Review of a minibinder against dephospho-CoA kinase

The target is dephospho-CoA kinase from Chloroflexota, or possibly one domain of it.

Target sequence: MTVIGVTGNIGSGKSTVCRILAKLGVTIIDADELAHETYKPRSQTWQELINTFGKNIVKANEEIDRQKLGQIVFANPAALALLNQIVHPRAYRMAQEKIEDYHRQGAKAIVVEATLLIEAGWTDLVDKVWLVVTPEDVAIRRLTQHKGIAKAQILTRLKAQMPAEEKMKYADEVIYNAGSLGQLEAKVTELWHKLGLA

Starting binder: MKRKFEFISAYGDLSDEELEELYREMLFTFREYLGVVEEYNEAKEKGASKEILKELEDLIKYLKKEDAKLAPFFKYYELYPYILGGSSDD

A model of the two together, with the target as the first chain:
Amino acid sequence: MTVIGVTGNIGSGKSTVCRILAKLGVTIIDADELAHETYKPRSQTWQELINTFGKNIVKANEEIDRQKLGQIVFANPAALALLNQIVHPRAYRMAQEKIEDYHRQGAKAIVVEATLLIEAGWTDLVDKVWLVVTPEDVAIRRLTQHKGIAKAQILTRLKAQMPAEEKMKYADEVIYNAGSLGQLEAKVTELWHKLGLA
Amino acid sequence: MKRKFEFISAYGDLSDEELEELYREMLFTFREYLGVVEEYNEAKEKGASKEILKELEDLIKYLKKEDAKLAPFFKYYELYPYILGGSSDD
């Protein structure tokens, strides 16, 4: 089974690449969704977050109030370190387990979609790294126009990520997403067939 | 073999046991910080004097500085947007 890690900085269009691959029949594992699953109510991770950050981060429905937790993280840098140490190892294990499950089910290929694939050391989970790259001004425009995110927040998140040029050193394929959707579809389909899995 | 904690250190020779001790210290100081923030908010709501609020503010600043000394030993990239936010911001 071939495991393809698809990554890219905020606004690069990695989710669009993954949707194209899904139309080609490839199963997609969304790494950020796994992170949220680690702290579902009554899990060990959920309890550890409460023990660390206090009961006030829990909503009436027992879910973690991610906005309140985000405010704590903004106010004190130790909170980010604690949050990462609690959640990251469990999210990593969940990804490993899902990859193994799809392998046992006979999947020929799967995609792991992860914005921080390289930074978080998740390249160990994949056979190939596909990096989606977009010019910064294009990424900012997409996020401001389509997601309603303030430019200042976008710039802060971009500064927190490894620069795309540095990420290229880890990539087996680089996908430039500066053109039309049709151009992107053609490129992704080309790279998929190049793997020779069909 | 992967280490239990990732870190950036100019010294580069901390054992897993030493990192565990630093983690426990950071957790203890952070819990003290949260307790004092709660105390400040309660005091402010109850109309405490400016002197009492100032003392609590100074303690909060002190505990944040202690936390800030320890956090860099535990290198993680800015993962909170993905742990706390959406799966994709594309």
């Amino acid at each position: 089974m071939t495991v393809i890690g698809v990554t890219g900085n905020i606004g690069s269009g990695k989710s669009t690449v993954c949707r194209i691959l899904a139309k080609l029949g490839v199963t997609i594992i969304d790494a950020d969704e796994l992170a949220h699953e680690t702290y579902k109510p009554r899990s060990q991770t959920w309890q550890e977050l409460i023990n660390t950050f206090g009961k006030n981060i829990v909503k009436a429905n027992e879910e973690i109030d991610r906005q309140k937790l985000g405010q704590i993280v903004f106010a004190n840098p130790a909170a980010l370190a604690l949050l990462n140490q609690i959640v990251h190892p469990r999210a990593y294990r969940m990804a490993q387990e899902k990859i193994e499950d799809y392998h046992r089910q006979g999947a020929k290929a799967i995609v792991v979609e992860a914005t921080l694939l390289i930074e978080a050391g998740w390249t160990d989970l994949v056979d190939k790294v596909w990096l989606v790259v977009t010019p910064e001004d294009v990424a900012i425009r997409r996020l401001t126009q389509h997601k309603g995110i303030a430019k200042a927040q976008i710039l802060t998140r971009l500064k927190a990520q490894m620069p795309a040029e540095e990420k290229m050193k880890y990539a087996d394929e680089v996908i430039y997403n500066a053109g039309s959707l049709g151009q992107l579809e053609a490129k992704v389909t080309e790279l998929w067939h190049k793997l020779g899995l069909a | 073999m992967k280490r239990k904690f990732e870190f950036i250190s100019a010294y580069g020779d901390l054992s897993d046991e030493e990192l565990e001790e630093l983690y426990r210290e950071m957790l203890f100081t952070f819990r003290e910080y949260l307790g004092v923030v709660e105390e400040y908010n309660e005091a402010k709501e109850k109309g405490a004097s400016k002197e009492i609020l100032k003392e609590l503010e100074d303690l909060i600043k002190y505990l944040k500085k202690e936390d800030a000394k320890l956090a860099p030993f535990f290198k993680y990239y800015e993962l909170y947007p993905y742990i706390l936010g959406g799966s994709s911001d594309d």

All structures and binding changes here are computed, not measured in the lab.

The first candidate applies M26Y+F30M+Y82K to the starting binder, the initial incumbent. M26 and F30 lie in the binder's first helix against a patch around target L82, while the loop residue Y82 meets target T115, L116 and Q161. The thing to know about this combination is that it is predicted to weaken the interaction greatly. No reliable pose emerges; a charge beside target L116 is one possible cost.

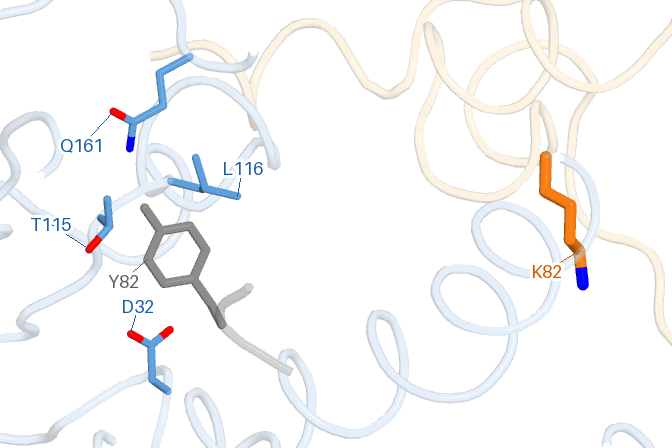
Y82K overlaid on the incumbent's pose near target T115, L116 and Q161, with the old side chain gray, the new orange and target residues blue. The close-ups each come from a single predicted structure, whose polar contacts are dashed; the discussion ignores those that don't recur across predictions.

F74Y+Y82A changes a loop residue grazing target Q85 and removes the ring beside target L116. Introduced into the binder, the pair gives a predicted affinity that is badly compromised. The binder cannot be placed with confidence, perhaps because alanine covers little of the tyrosine's surface.

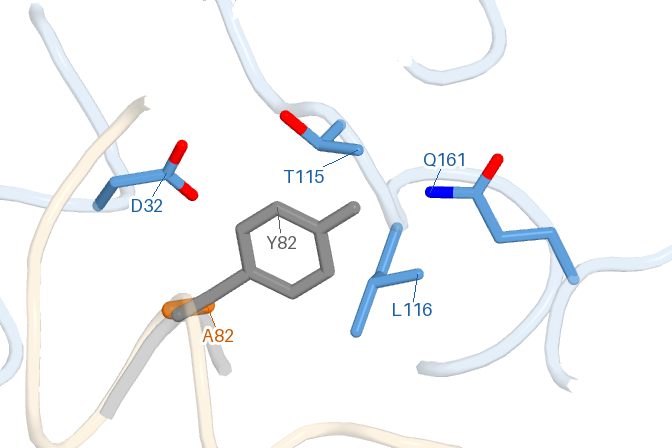
Y82A near target T115, L116 and Q161.

In Y23Q+Y76I+S87N, helical Y23 starts against target L82 and Q85, Y76 rests on target H88, and S87 hydrogen-bonds to target D30. For this variant, predicted affinity falls steeply. With no dependable pose, the lost rings and the longer polar side chain are all suspects.

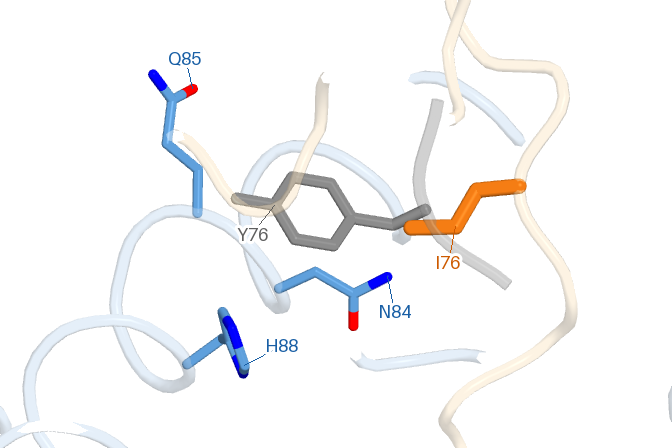
Y76I near target N84, Q85 and H88.

D67W+Y76S+I83Y alters the second helix's hydrogen bond to target N76, the ring on target H88, and a loop residue lying against target L83 and V87. The modelled interface is plausibly far less stable. Its geometry is uncertain, but either added aromatic could crowd its site.

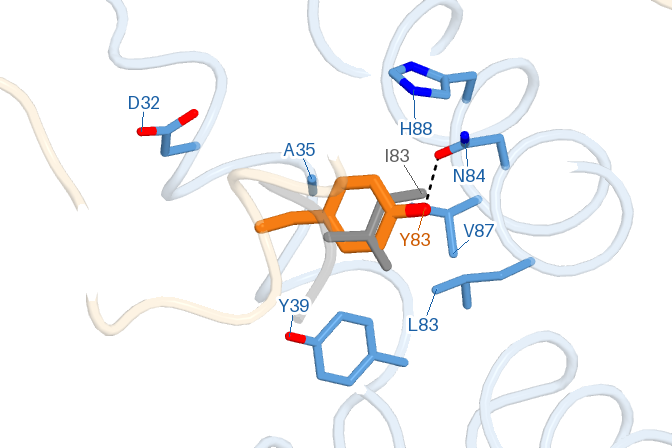
I83Y near target Y39, L83 and V87.

Y76Q+Y82R+L84I revisits both loop tyrosines, along with L84, which touches target R66, L69 and L83. These mutations are predicted to weaken the interaction sharply, leaving no trustworthy pose. Y82 has now been lost in several such candidates, suggesting that its ring matters.

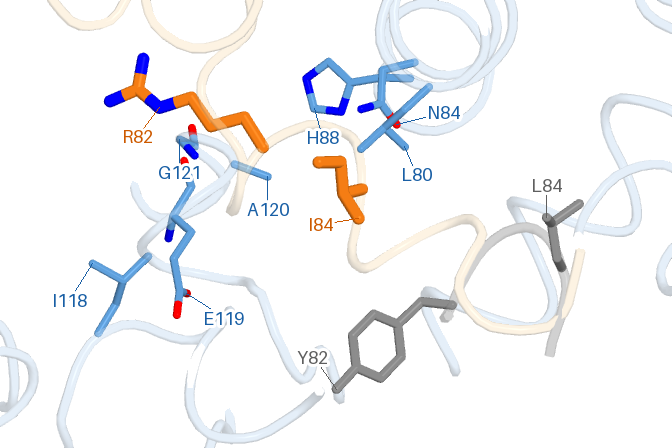
Y82R+L84I overlaid on the incumbent's pose, with target L80, N84, H88 and E119.

M26K+Y33T+Y76K replaces side chains touching target A78, A81 and L82 (M26), N76 (Y33) and H88 (Y76). The resulting binder has a severely compromised predicted affinity and no settled placement. Lysine probably suits the nonpolar patch under M26 poorly.

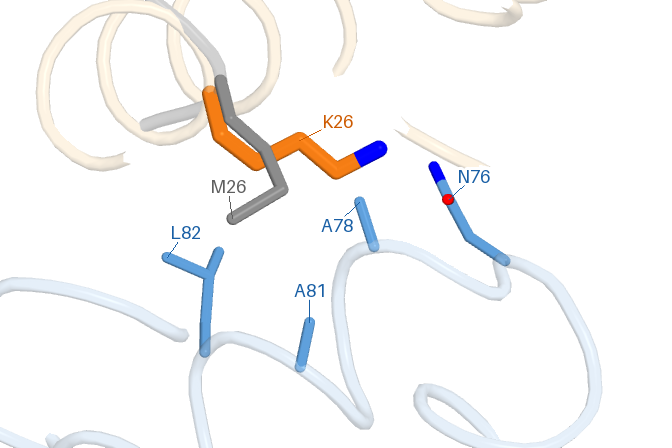
M26K overlaid on the incumbent's pose near target A78, A81 and L82.

M26L+F74V+D90S changes M26 and F74 again, plus terminal D90, which hydrogen-bonds to the backbone of target K14 and S15 and forms a salt bridge with K14. Predicted affinity falls a long way, and the pose is unresolved. Serine cannot supply that salt bridge, though the other mutations may also contribute.

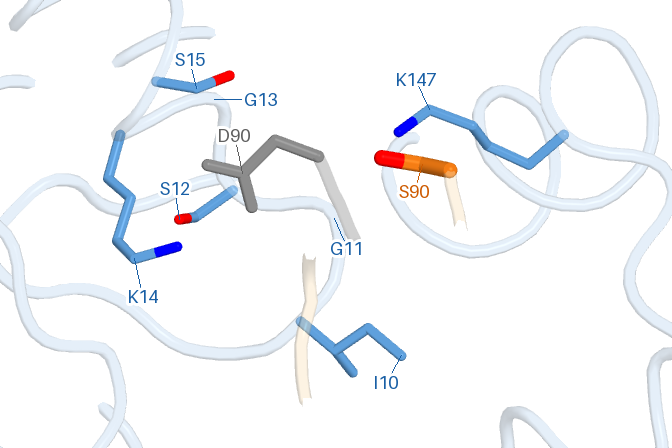
D90S overlaid on the incumbent's pose near target G13, K14 and S15.

F5M+L84F swaps the ring on target Q85 and the leucine against target R66, L69 and L83. The modelled interface is plausibly as stable as before, so the incumbent stays. The pose shifts: M5 reaches target A120, while F84 only brushes target H36 and R66. New contacts from binder Y77 and P81 may offset losses at L79 and Y82.

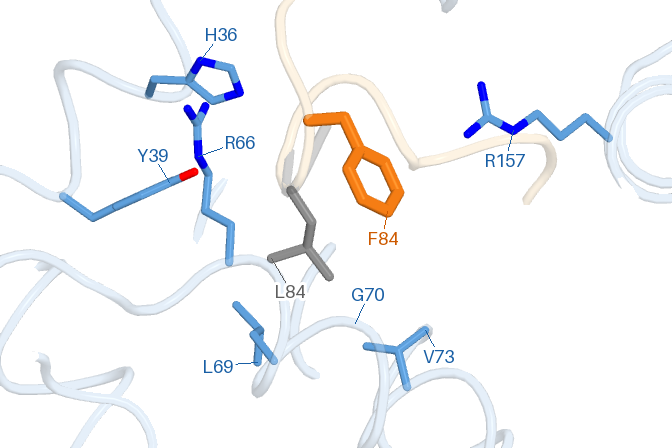
L84F near target H36, R66 and L69.

M26Q+Y33F makes the residue over target A78, A81 and L82 polar and removes a hydroxyl beside target N76. The pair is predicted to weaken the interaction greatly, with no credible pose. Every M26 replacement, even leucine, accompanies a large drop, so methionine's shape may matter as well as its nonpolar character.

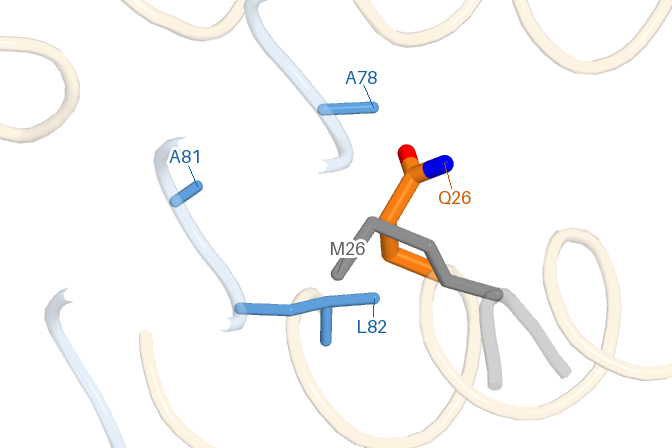
M26Q near target A78, A81 and L82.

In F5Y+R31Y+Y77D, F5 touches target Q85, R31 hydrogen-bonds to the backbone of target N51, and the backbone of Y77 bonds to target N84. Together they give a badly compromised predicted affinity. The pose is undetermined; losing arginine's bond or placing an acid near target E119 could be responsible.

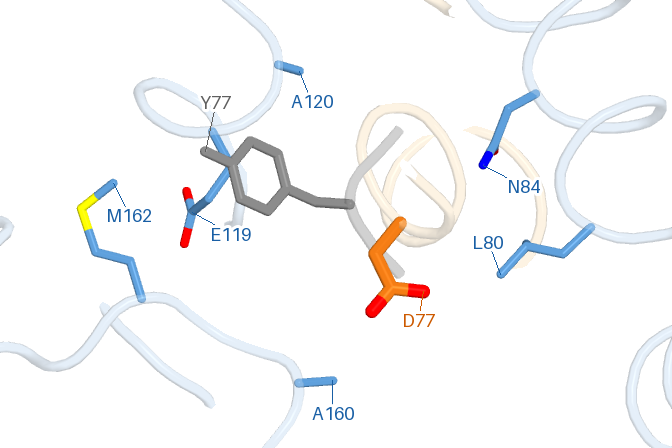
Y77D overlaid on the incumbent's pose near target N84, E119 and A120.

E78Y+I83V+L84V changes a glutamate skimming target L80 and A160 and shortens the loop residues against target V87 and L69. Predicted affinity stays about level, and the incumbent holds. Y78 just reaches target A160. V83 keeps its backbone bonds to target H36 and Y39, while V84 meets target L69 and G70 but loses the bond to R66. Smaller nonpolar side chains apparently suffice here.

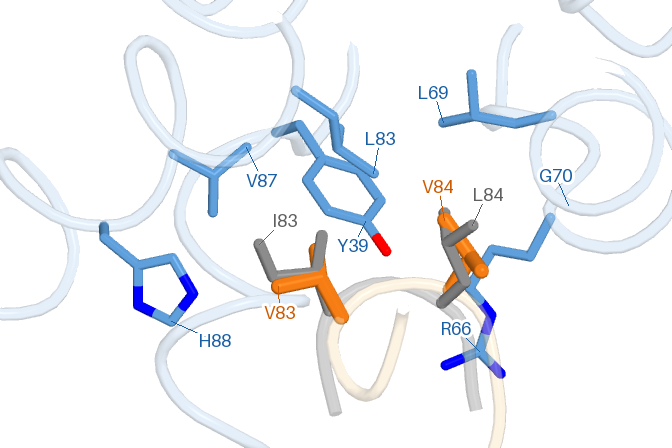
I83V+L84V near target Y39, L69, G70 and V87.

Y33W+E78Y enlarges the ring on target N76 and again replaces the glutamate near target A160. The modelled interface is plausibly more stable, and this candidate becomes the incumbent. W33 covers target A75 as well as N76, and Y78 settles against target A160. The added aromatic surface may outweigh losses elsewhere, including binder D89's salt bridge to target R157. Neither mutation is tested alone.

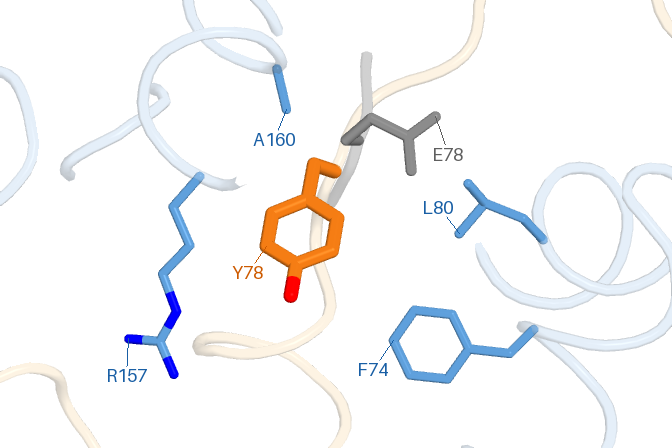
E78Y near target F74, R157 and A160.

Y23L+L84Y+G85F changes Y23 on target L82 and Q85, L84 on target L69 and L83, and G85, whose backbone bonds to target H36. The set is predicted to weaken the interaction greatly. In a shifted pose, F85 takes over the leucine's site, Y84 moves to target A35, H36 and H88, and L23 retains only target Q85. Binder Y82 also leaves target L116, so the extra bulk seems to push the loop out of register.

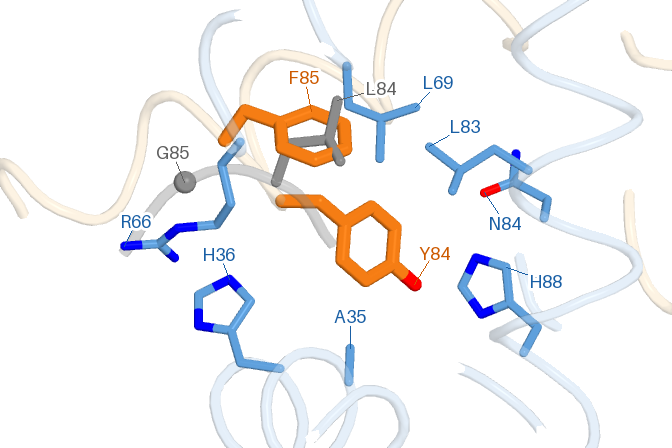
L84Y+G85F near target H36, L69, L83 and H88.

Y80H+G85Q replaces a loop ring on target G70 and the glycine bonded to target H36. Predicted affinity is essentially conserved, and the incumbent is unchanged. H80 lies against target R157 and A160, while Q85 keeps the backbone bond and adds a hydrogen bond to target R157. Position 85 can thus take a flexible side chain, though the new contacts bring no clear gain.

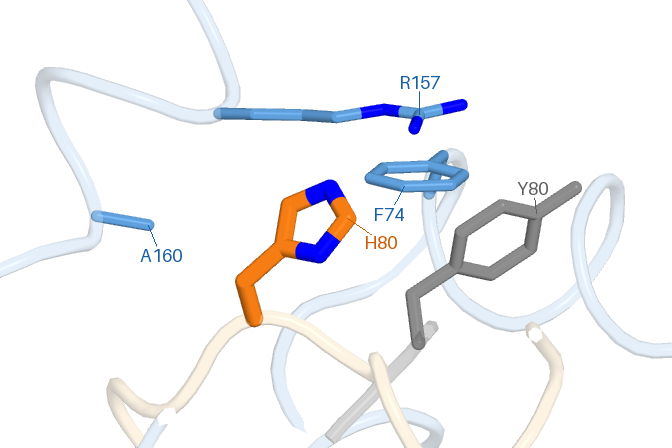
Y80H near target F74, R157 and A160, with the old binder overlaid on the new pose.

In L27M+Y76S+L79A, helical L27 touches target T52 and L82, Y76 now rests on target L80, and L79 meets target N84 and L116. Predicted affinity rises, making this the incumbent. M27 and S76 keep the same partners, and A79 only grazes target L80 and L83. Smaller side chains may let the loop settle, since binder P81 gains target T115, Y82 bonds to target H88, and D90 reaches target G13. Y76S also appeared in an earlier large drop, so its company evidently matters.

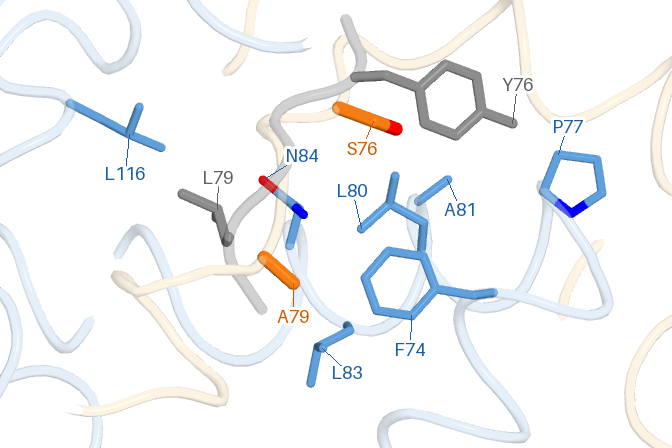
Y76S+L79A near target L80, L83, N84 and L116.

F30Y+K75R+Y82H changes F30, set among target F53, I72 and L82; K75, at the edge of target N84 and Q85; and Y82, now against target A35, A91, L116 and W122. The modelled interface is plausibly far less stable, with no convincing pose. Both ring swaps add polarity in largely nonpolar surroundings, a likely penalty.

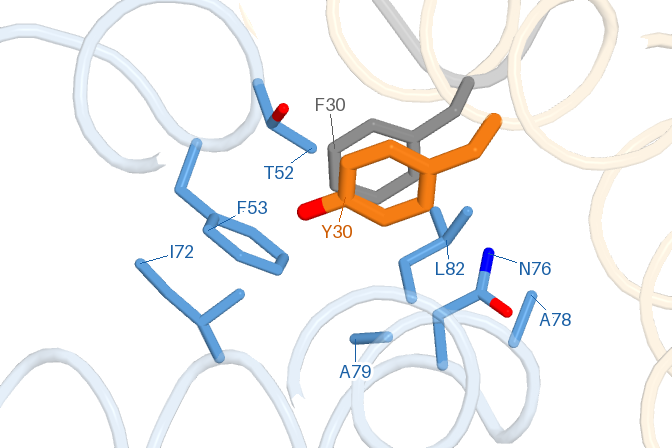
F30Y near target F53, I72, A79 and L82.

The best design carries L27M+Y33W+Y76S+E78Y+L79A and is predicted, with a confidently modelled interface, to bind far better than the start.

Final binder: MKRKFEFISAYGDLSDEELEELYREMMFTFREWLGVVEEYNEAKEKGASKEILKELEDLIKYLKKEDAKLAPFFKSYYAYPYILGGSSDD

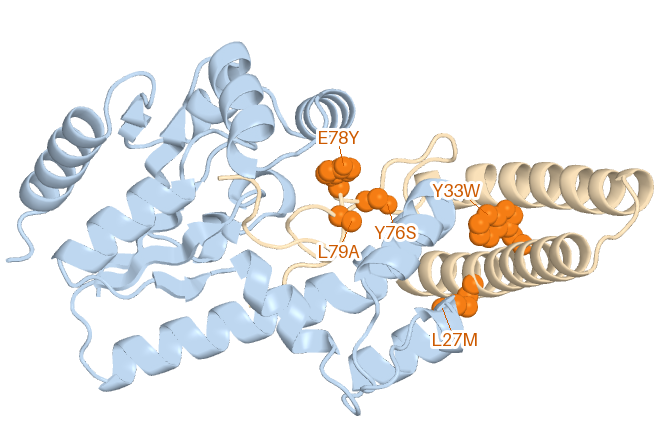
The final complex, with the target pale blue, the binder pale orange and the changed side chains as orange spheres.

The predictions favor a binder that pairs a nonpolar helical face with a closely fitted loop. On the helix, they favor M26, M27 and F30 around target L82, with W33 over target A75 and N76. Binder R31, K64 and D67 supply nearby hydrogen bonds. In the loop, they favor tyrosine at 82 against target L116 and W122, an aromatic at 78 beside target A160, and small residues at 76 and 79. Modest aliphatic side chains suit 83 and 84, where the loop's backbone bonds to target H36 and Y39, and an acid at 90 complements target K14 and S15.

The predictions disfavor replacing M26, F30 or Y82, and placing bulky rings at both 84 and 85. Because every candidate combines mutations, these preferences for individual positions remain inferences.